The binder covered a surface of Streptomyces repetin built from strands and loops, where exposed backbone lay among valine and proline side chains, next to the target's acidic C-terminal tail. Every structure and outcome described here was computed, and none was measured.

Target sequence: MLLVAAAGSAAAADKAPLDAPRKAAGGGVAEPRLTGTAKLHRTAGDVIHFSFDAHGGGIDTRGTFRFSHYVEGEGSYAQGRMDCLVSGGPVTVATGVVTKSDLPGLKGKRVGFSVTNDGQRLGYSWAATSDPRSAKDLPQCVSSAPYERVERGGFDVVPFEPEL

Starting binder sequence: MTKKEFLKLFKKELRKVLEERAKKGEKEPTALEFYEIQREVYKKLAKENGLDEKNIPYEFFAWLQAHVKYDEDFSEYFSEFR

Co-folded model of the target and the binder:
């Protein structure tokens, strides 16, 4: 019913992103989220885990992330605060800012994530270079493709599609 | 124009740009380079369609990116080596 008026104004909705009401309040739709823990599939002895506990959509997303990468007990971790969650099609993009890490120079950097909505693939953009301190800051809501496969665990996604 | 119509144009133009880069022997873009490519494609299409090209709508742009990241036509270009 309500879509009828919006359908006639579809071009306006597409042109006026976010003039729309705040969706989270009283909308009757489950709050957007990205939660869960997964170990990524690797064949060379790498042990890589990602964990999310993020709630809310768009740039109002709250919550935390943590990830780690170890080979034979040597490695690093990072954790931080989420600052974006946006979905499109079968993919959810998220970003966060590192608040703690044992890698020098990583604190304060934004890391991008992408997760398939079935929770079984993940991509991330944080150490594309050999020196994370030289990496340029990622913009909010920017990440790589979800190219890694989950080996164990997975993510629970309630998508957030922005209004246009 | 609807968001789905814009997405169709966005993917078409993005494919064209990426194919031209590959023909020139350019390496696969990093995440930031890919973001900048997508920004330029957005601005071009916005201009061509009478939309605000100066202020990219933040969440709509993220929505476009999400569709691109899972599309098999693009994911092969944007694999980050692990």
């Amino acid at each position: 019913m309500l879509l009828v008026a919006a359908a006639g104004s579809a071009a306006a909705a597409d042109k006026a992103p976010l003039d729309a009401p705040r969706k989270a309040a009283g909308g009757g739709v489950a709050e957007p989220r990205l939660t869960g823990t997964a170990k990524l599939h690797r064949t060379a002895g790498d042990v890589i885990h990602f964990s999310f506990d993020a709630h809310g959509g768009g740039i109002d997303t709250r919550g935390t992330f943590r990830f780690s990468h170890y080979v034979e007990g040597e490695g690093s971790y990072a954790q931080g605060r989420m600052d974006c969650l946006v979905s499109g099609g079968p993919v959810t993009v998220a970003t966060g800012v590192v608040t703690k890490s044992d890698l020098p120079g990583l604190k304060g950097k934004r890391v991008g994530f992408s997760v398939t909505n079935d929770g079984q693939r993940l991509g991330y953009s944080w150490a594309a270079t050999s020196d994370p301190r030289s990496a340029k800051d990622l913009p909010q809501c920017v990440s790589s493709a979800p190219y890694e496969r989950v080996e164990r665990g997975g993510f629970d996604v309630v998508p957030f599609e922005p209004e246009l | 124009m609807t968001k789905k119509e814009f997405l169709k144009l966005f993917k078409k133009e993005l494919r064209k740009v990426l194919e031209e880069r590959a023909k020139k022997g350019e390496k696969e873009p990093t995440a930031l380079e890919f973001y900048e490519i997508q920004r330029e494609v957005y601005k071009k299409l916005a201009k061509e369609n009478g939309l605000d090209e100066k202020n990219i709508p933040y969440e709509f742009f993220a929505w476009l990116q999400a569709h691109v990241k899972y599309d098999e036509d693009f994911s092969e270009y944007f694999s980050e080596f692990r």

The binder's third helix lay across the target's Val86–Val93 segment and reached Ile59 and the tail, Glu161–Leu164. Its second helix touched the target's Pro139 and Val142, and its C-terminal loop reached the target's Tyr147. Each mutant was made from, and compared with, the best design so far, called the parent.

Ser79→Asn, in the binder's C-terminal loop, was predicted to be beneficial. The serine had made no lasting contact, whereas asparagine rested against the target's Tyr147. Its longer side chain probably helped the loop reach the aromatic ring. This mutant became the parent.

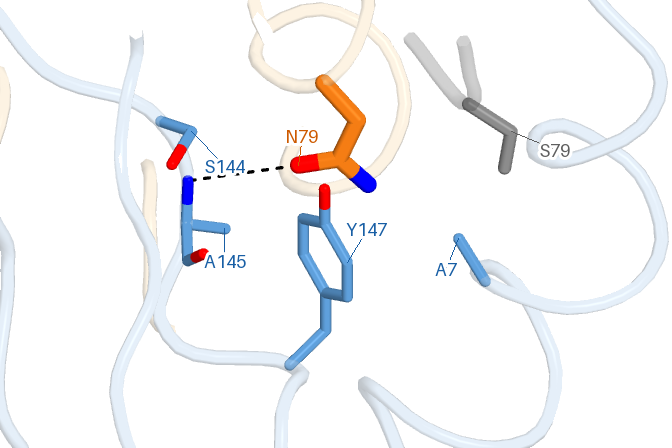
Ser79→Asn near the target's Ser144, Ala145 and Tyr147, with the old side chain in gray, the new one in orange and target residues in blue. Here and below, any dashes link polar atoms that lie close in one sampled model; a bond that most other predictions lack is treated as absent in the text.

The mutant combining Lys3→Ile, His67→Phe and Glu76→His was much less likely to bind, by the model, and could not be placed reliably. In the parent, Lys3 of the first helix formed a salt bridge with the target's Glu161 and a hydrogen bond to the backbone of Pro162. His67, in the third helix, bonded to the backbone of the target's Gly89, while the loop residue Glu76 had no steady partner. Neither isoleucine nor phenylalanine can form such side-chain bonds, but the effects could not be separated.

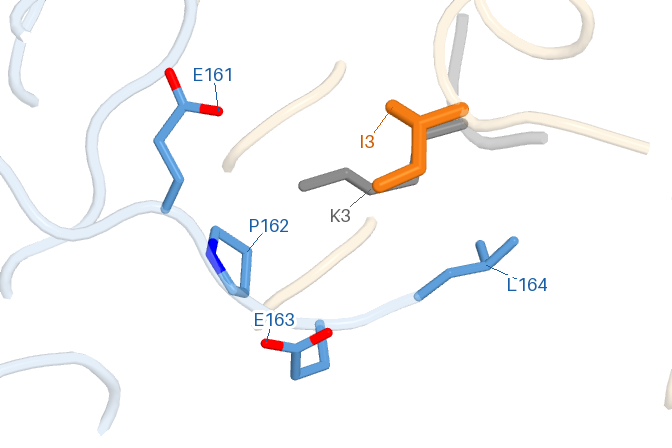
Lys3→Ile, overlaid on the parent's pose, beside the target's Glu161 to Leu164.

Glu59→Arg, in the third helix, was predicted to be strongly deleterious. The glutamate had fitted among the target's Gly58, Val86 and Pro162 and hydrogen-bonded to the backbone of Ile59. With arginine, no dependable pose emerged. A carboxylate can accept a bond from a backbone amide, and a longer, positive donor group was probably a poor substitute.

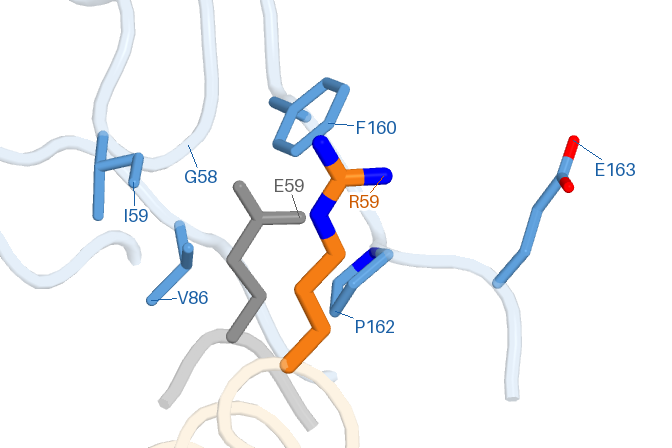
Glu59→Arg among the target's Gly58, Ile59, Val86 and Pro162.

Together, Glu59→Gln, Tyr70→Phe and Glu76→Ile made binding less likely in the model, again with an uncertain pose. Glutamine kept the shape of Glu59 without its charge, and phenylalanine removed the hydroxyl from Tyr70, which had lain just beyond the third helix against the target's Pro90 and Val91. The result was consistent with a preference for glutamate at binder position 59, but did not isolate it.

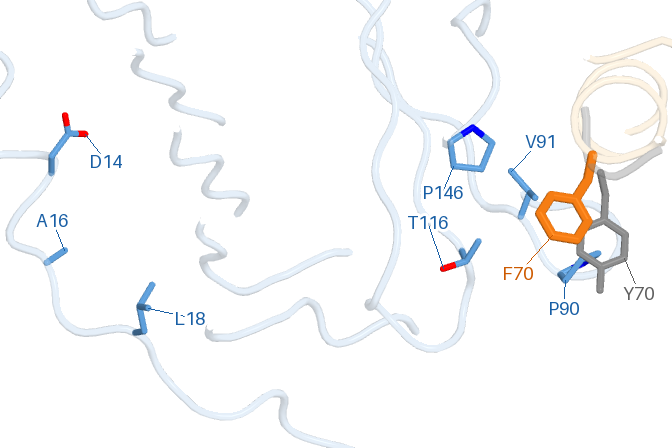
Tyr70→Phe near the target's Pro90, Val91, Thr116 and Pro146.

Met1→Tyr, at the binder's N-terminus, was predicted to be deleterious. Methionine had only grazed the target's Leu164, whereas tyrosine lay against it, and the binder's His67 gained contact with the target's Gly89. These added contacts did not explain the decline.

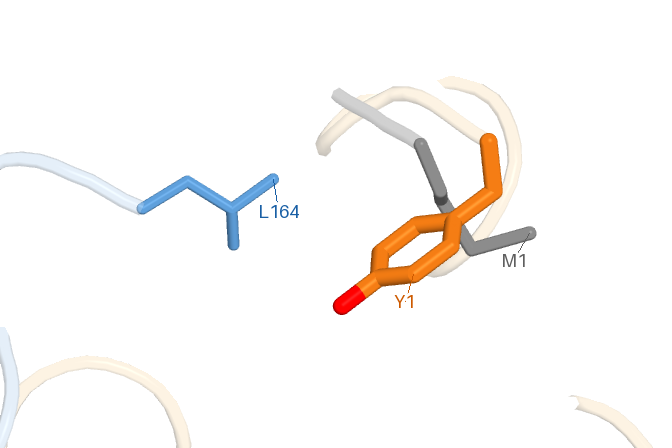
Met1→Tyr beside the target's Leu164.

Trp63→Tyr, in the third helix, was predicted to be strongly beneficial. Tryptophan had spanned the target's Gly88 and Pro162 and hydrogen-bonded to Glu161. Tyrosine touched the same residues without that bond. Elsewhere, the binder's Glu59 settled against the target's Ile59, while Lys3 left Leu164. The smaller ring may have let the helix seat better between the glycine and the tail. This mutant became the parent, carrying Asn79 forward.

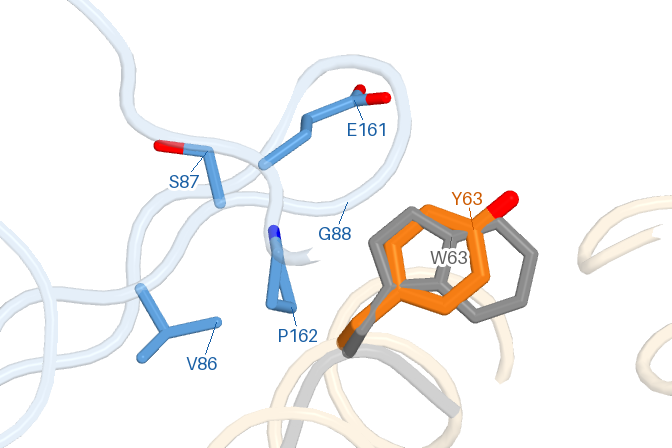
Trp63→Tyr near the target's Gly88, Glu161 and Pro162.

A large deleterious effect was predicted for Tyr35→Glu, Lys69→Leu and Tyr70→Ser in combination. In the second helix, glutamate kept the tyrosine's contact with the target's Val142 but lost Pro139. At the end of the third helix, leucine gave up the lysine's contact with the target's Val93 and its hydrogen bond to the Ser143 backbone. Serine still touched the target's Pro90 and Val91, but not Thr116. The binder shifted, and its Glu80 lost a hydrogen bond to the target's Ser125. Lost nonpolar cover and lost bonds could both have contributed.

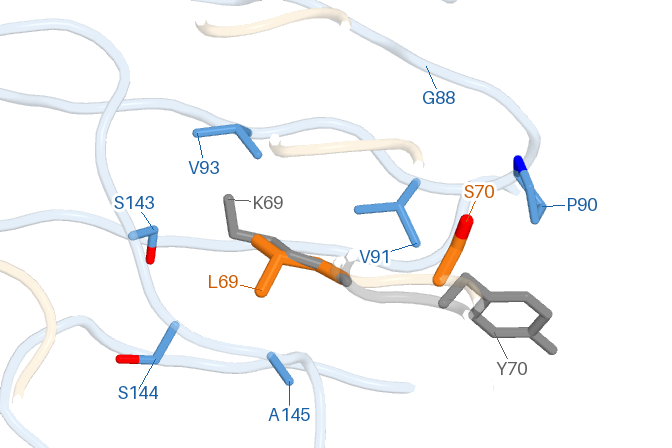
Lys69→Leu and Tyr70→Ser near the target's Pro90, Val91, Val93 and Ser143 to Ala145.

By the model, the mutant with Ala62→Val, Ala66→Asn and Glu80→Met was far less likely to bind. Both alanines faced the target from the third helix, Ala62 against Val86 and Ala66 against Gly88 and Val91. Valine additionally reached the target's Cys141, and asparagine bonded to the Val86 backbone. However, the binder moved and its Lys69 lost the bond to the target's Ser143. In the binder's loop, methionine touched the target's Ala127 and Ala128 but lacked the glutamate's hydrogen bonds to Ser125 and the Ala127 backbone. The larger side chains may have displaced the helix, although the loop replacement was also a plausible cause.

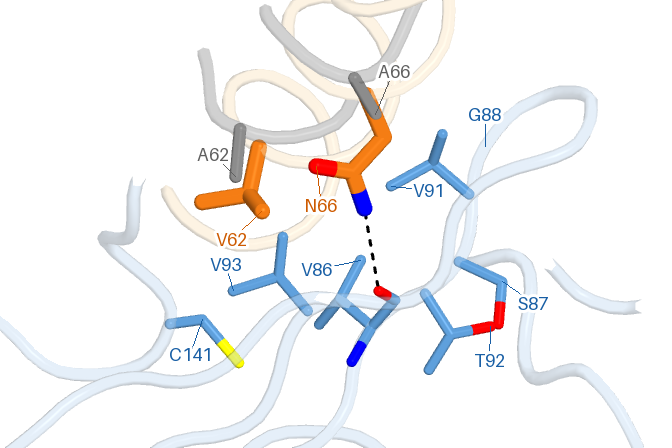
Ala62→Val and Ala66→Asn near the target's Val86, Gly88, Val91 and Cys141.

Glu80→Leu alone was predicted to be deleterious. Leucine found no stable partner, and the hydrogen bonds to the target's Ser125 and Ala127 disappeared. New contacts from the binder's Tyr58 to the target's Pro139 and Gln140 did not make up the difference. The site appeared to favor a polar acceptor over a hydrocarbon.

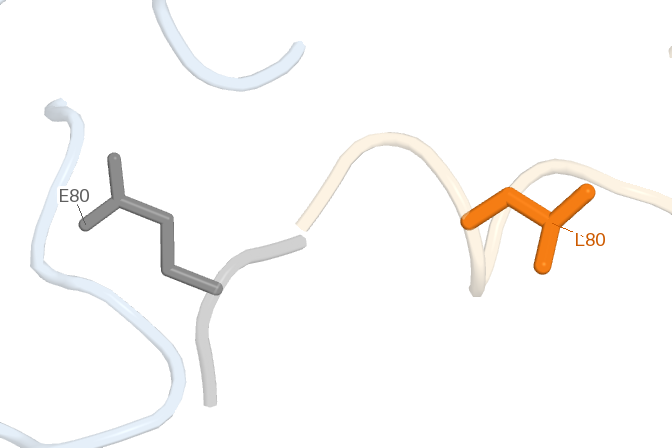
Glu80→Leu, with the parent overlaid on the new pose and no target residue near enough to be drawn.

His67→Tyr lowered the modelled likelihood of binding. Tyrosine lay against the target's Gly88 and Gly89 but lost the histidine's hydrogen bond to the Gly89 backbone, and the binder's Glu59 lost close contact with the target's Ile59. In this parent, the broader ring apparently did not repay those losses.

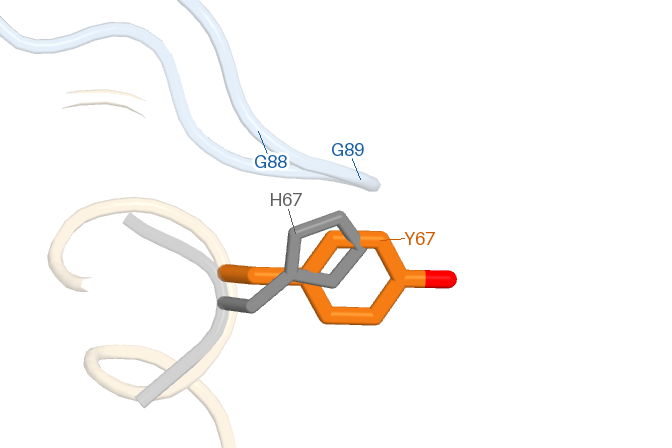
His67→Tyr beside the target's Gly88 and Gly89.

The combination of Lys3→Val, Phe60→Tyr and Glu80→Phe was predicted to be highly deleterious. Valine touched the target's Leu164 but could not keep the lysine's bonds to Glu161 and Pro162. In the third helix, tyrosine lost the contact that Phe60 had made with that same leucine. Phenylalanine at binder position 80 exchanged the glutamate's bonds for a backbone hydrogen bond to the target's Tyr147. The pose changed, with no single replacement identifiable as the cause.

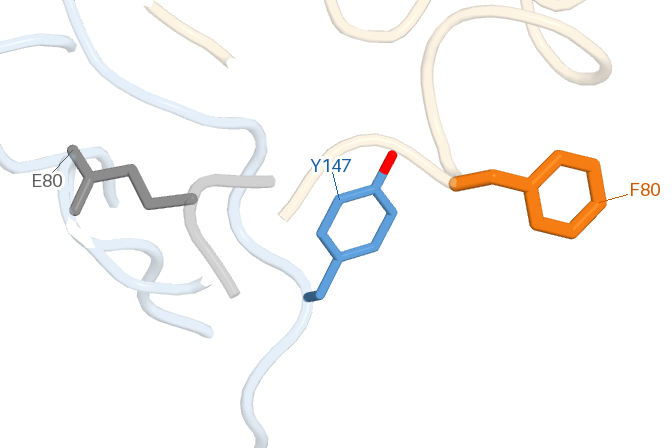
Glu80→Phe near the target's Tyr147, with the parent overlaid on the new pose.

With Ala62→Lys, Phe78→Met and Glu80→Lys, the model again found binding much less likely. Lysine at position 62 reached the target's Cys141 as well as Val86, bringing a charge to a largely nonpolar spot. In the binder's loop, methionine lost the phenylalanine's contact with the target's Ala145, and Lys80 held no steady contact. The binder shifted, perhaps through both crowding of the helix and release of the loop.

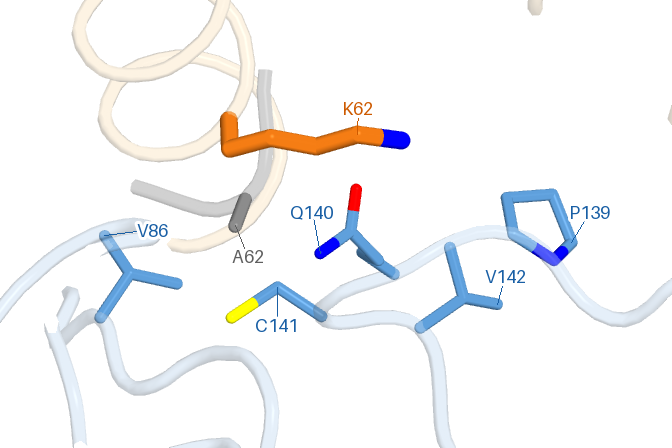
Ala62→Lys near the target's Val86 and Pro139 to Val142.

Phe60→Leu was predicted to be strongly deleterious. Leucine still touched the target's Leu164, as did the binder's Lys3 now, so the contacts offered no clear explanation. The aromatic ring may have covered the tail more fully or supported the binder's own fold.

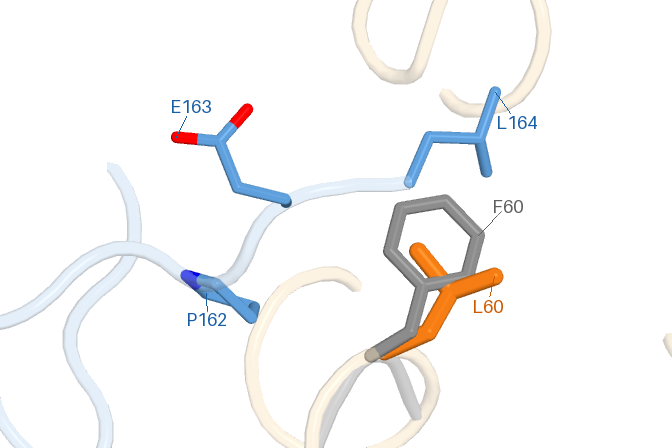
Phe60→Leu beside the target's Pro162, Glu163 and Leu164.

On its own, Lys3→Ile made the design far less likely to bind, by the model, and left its placement unresolved. Isoleucine could provide neither the salt bridge to the target's Glu161 nor the hydrogen bond to the Pro162 backbone. This suggested that the lysine's charged tip helped hold the tail, in keeping with the earlier mutants that had replaced it.

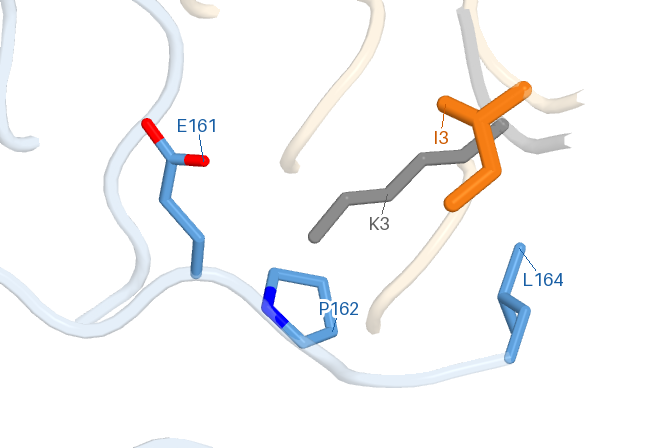
Lys3→Ile near the target's Glu161, Pro162 and Leu164.

The prediction for Glu80→His was deleterious. Histidine lay against the target's Tyr147 instead of bonding to Ser125 and Ala127, and a new hydrogen bond from the binder's Tyr70 to the target's Arg121 did not compensate. Polarity alone seemed insufficient, pointing to the glutamate's reach or charge.

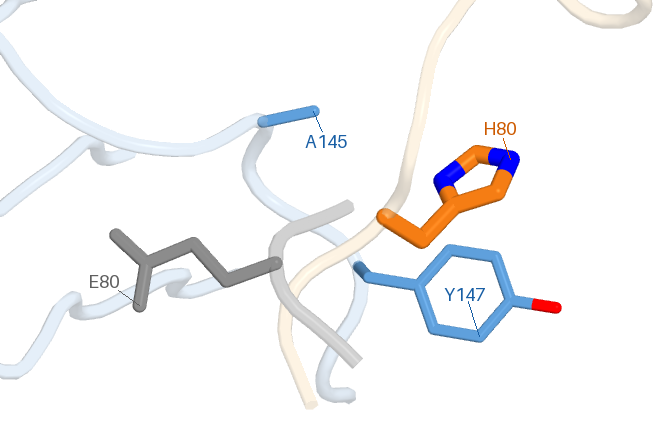
Glu80→His near the target's Ala145 and Tyr147, with the parent overlaid on the new pose.

Phe78→Gln also reduced the computed likelihood of binding. Glutamine only brushed the target's Ala145, where the ring had rested. The binder moved, and its Glu80 parted from the target's Ser125. A nonpolar ring here probably helped position the rest of the loop.

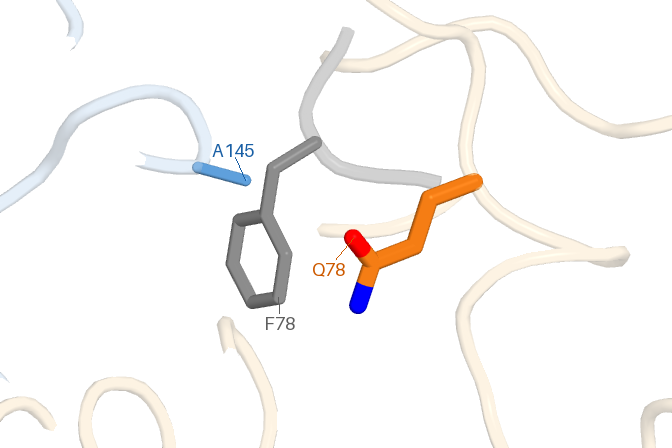
Phe78→Gln beside the target's Ala145, with the parent overlaid on the new pose.

Met1→Phe, Ala66→His and Phe78→Asn were together predicted to be severely deleterious, yielding no trustworthy pose. Met1 had been marginal to the interface, but histidine added bulk where alanine had faced the target's Gly88 and Val91, and asparagine removed the ring from the target's Ala145. Crowding and a loosened loop were plausible, inseparable causes.

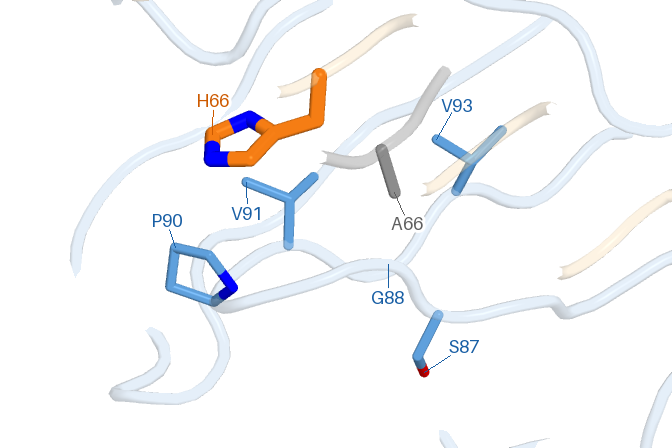
Ala66→His near the target's Ser87, Gly88, Pro90, Val91 and Val93.

The mutant bearing Ala46→Leu, His67→Tyr and Tyr70→Leu was more likely to bind, by the model, and became the parent. Position 46, in the second helix, had no persistent target contact before or after. Tyr67 again covered the target's Gly88 and Gly89 without the histidine's bond. Leu70 kept contact with the target's Val91 and traded Pro90 and Thr116 for Pro146. The binder's Ile56 now reached the target's Leu164, and its Tyr58 touched Cys141 and bonded to the Gln140 backbone, while Ala66 lost its target contacts. Since His67→Tyr alone had been predicted to be deleterious in the same parent, the gain depended on one or both accompanying replacements. A smaller residue at position 70 may have made room for the helix to resettle.

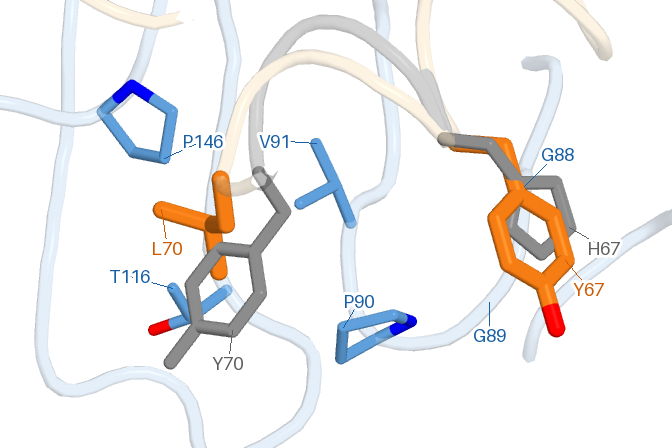
His67→Tyr and Tyr70→Leu near the target's Gly88 to Val91, Thr116 and Pro146.

This was the best design overall, carrying Ala46→Leu, Trp63→Tyr, His67→Tyr, Tyr70→Leu and Ser79→Asn. It was predicted to be far more likely to bind than the starting design, and its interface was modelled with confidence.

Final binder sequence: MTKKEFLKLFKKELRKVLEERAKKGEKEPTALEFYEIQREVYKKLLKENGLDEKNIPYEFFAYLQAYVKLDEDFSEYFNEFR

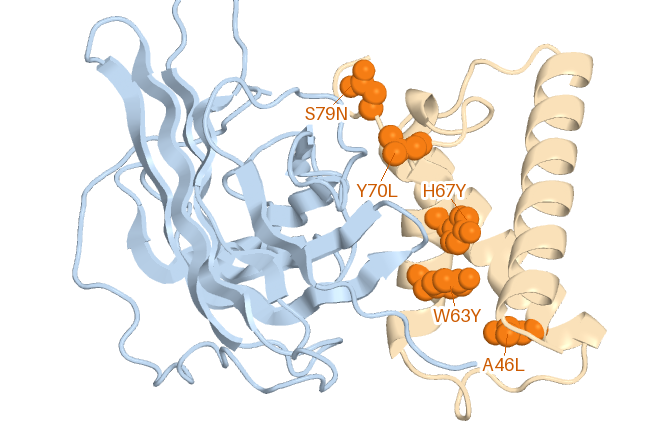
The whole final complex, with the target in pale blue, the binder in pale orange and side chains that differ from the start as orange spheres.

The predictions favored a binder that held the target's tail with a positive Lys3 and an aromatic Phe60, met the backbone of the target's Ile59 with Glu59, and placed tyrosine rather than tryptophan at position 63. In the binder's loop, they favored a nonpolar ring at 78 against the target's Ala145, asparagine at 79 against Tyr147, and glutamate at 80 for Ser125. Support for keeping the binder's Tyr35, Lys69 and small residues at 62 and 66 came only from combined replacements, and Tyr67 was favored only alongside Leu46 and Leu70. The changes to avoid were those that traded hydrogen-bonding anchors for nonpolar contact in isolation, reversed the charge at binder position 59, or removed the rings at 60 and 78.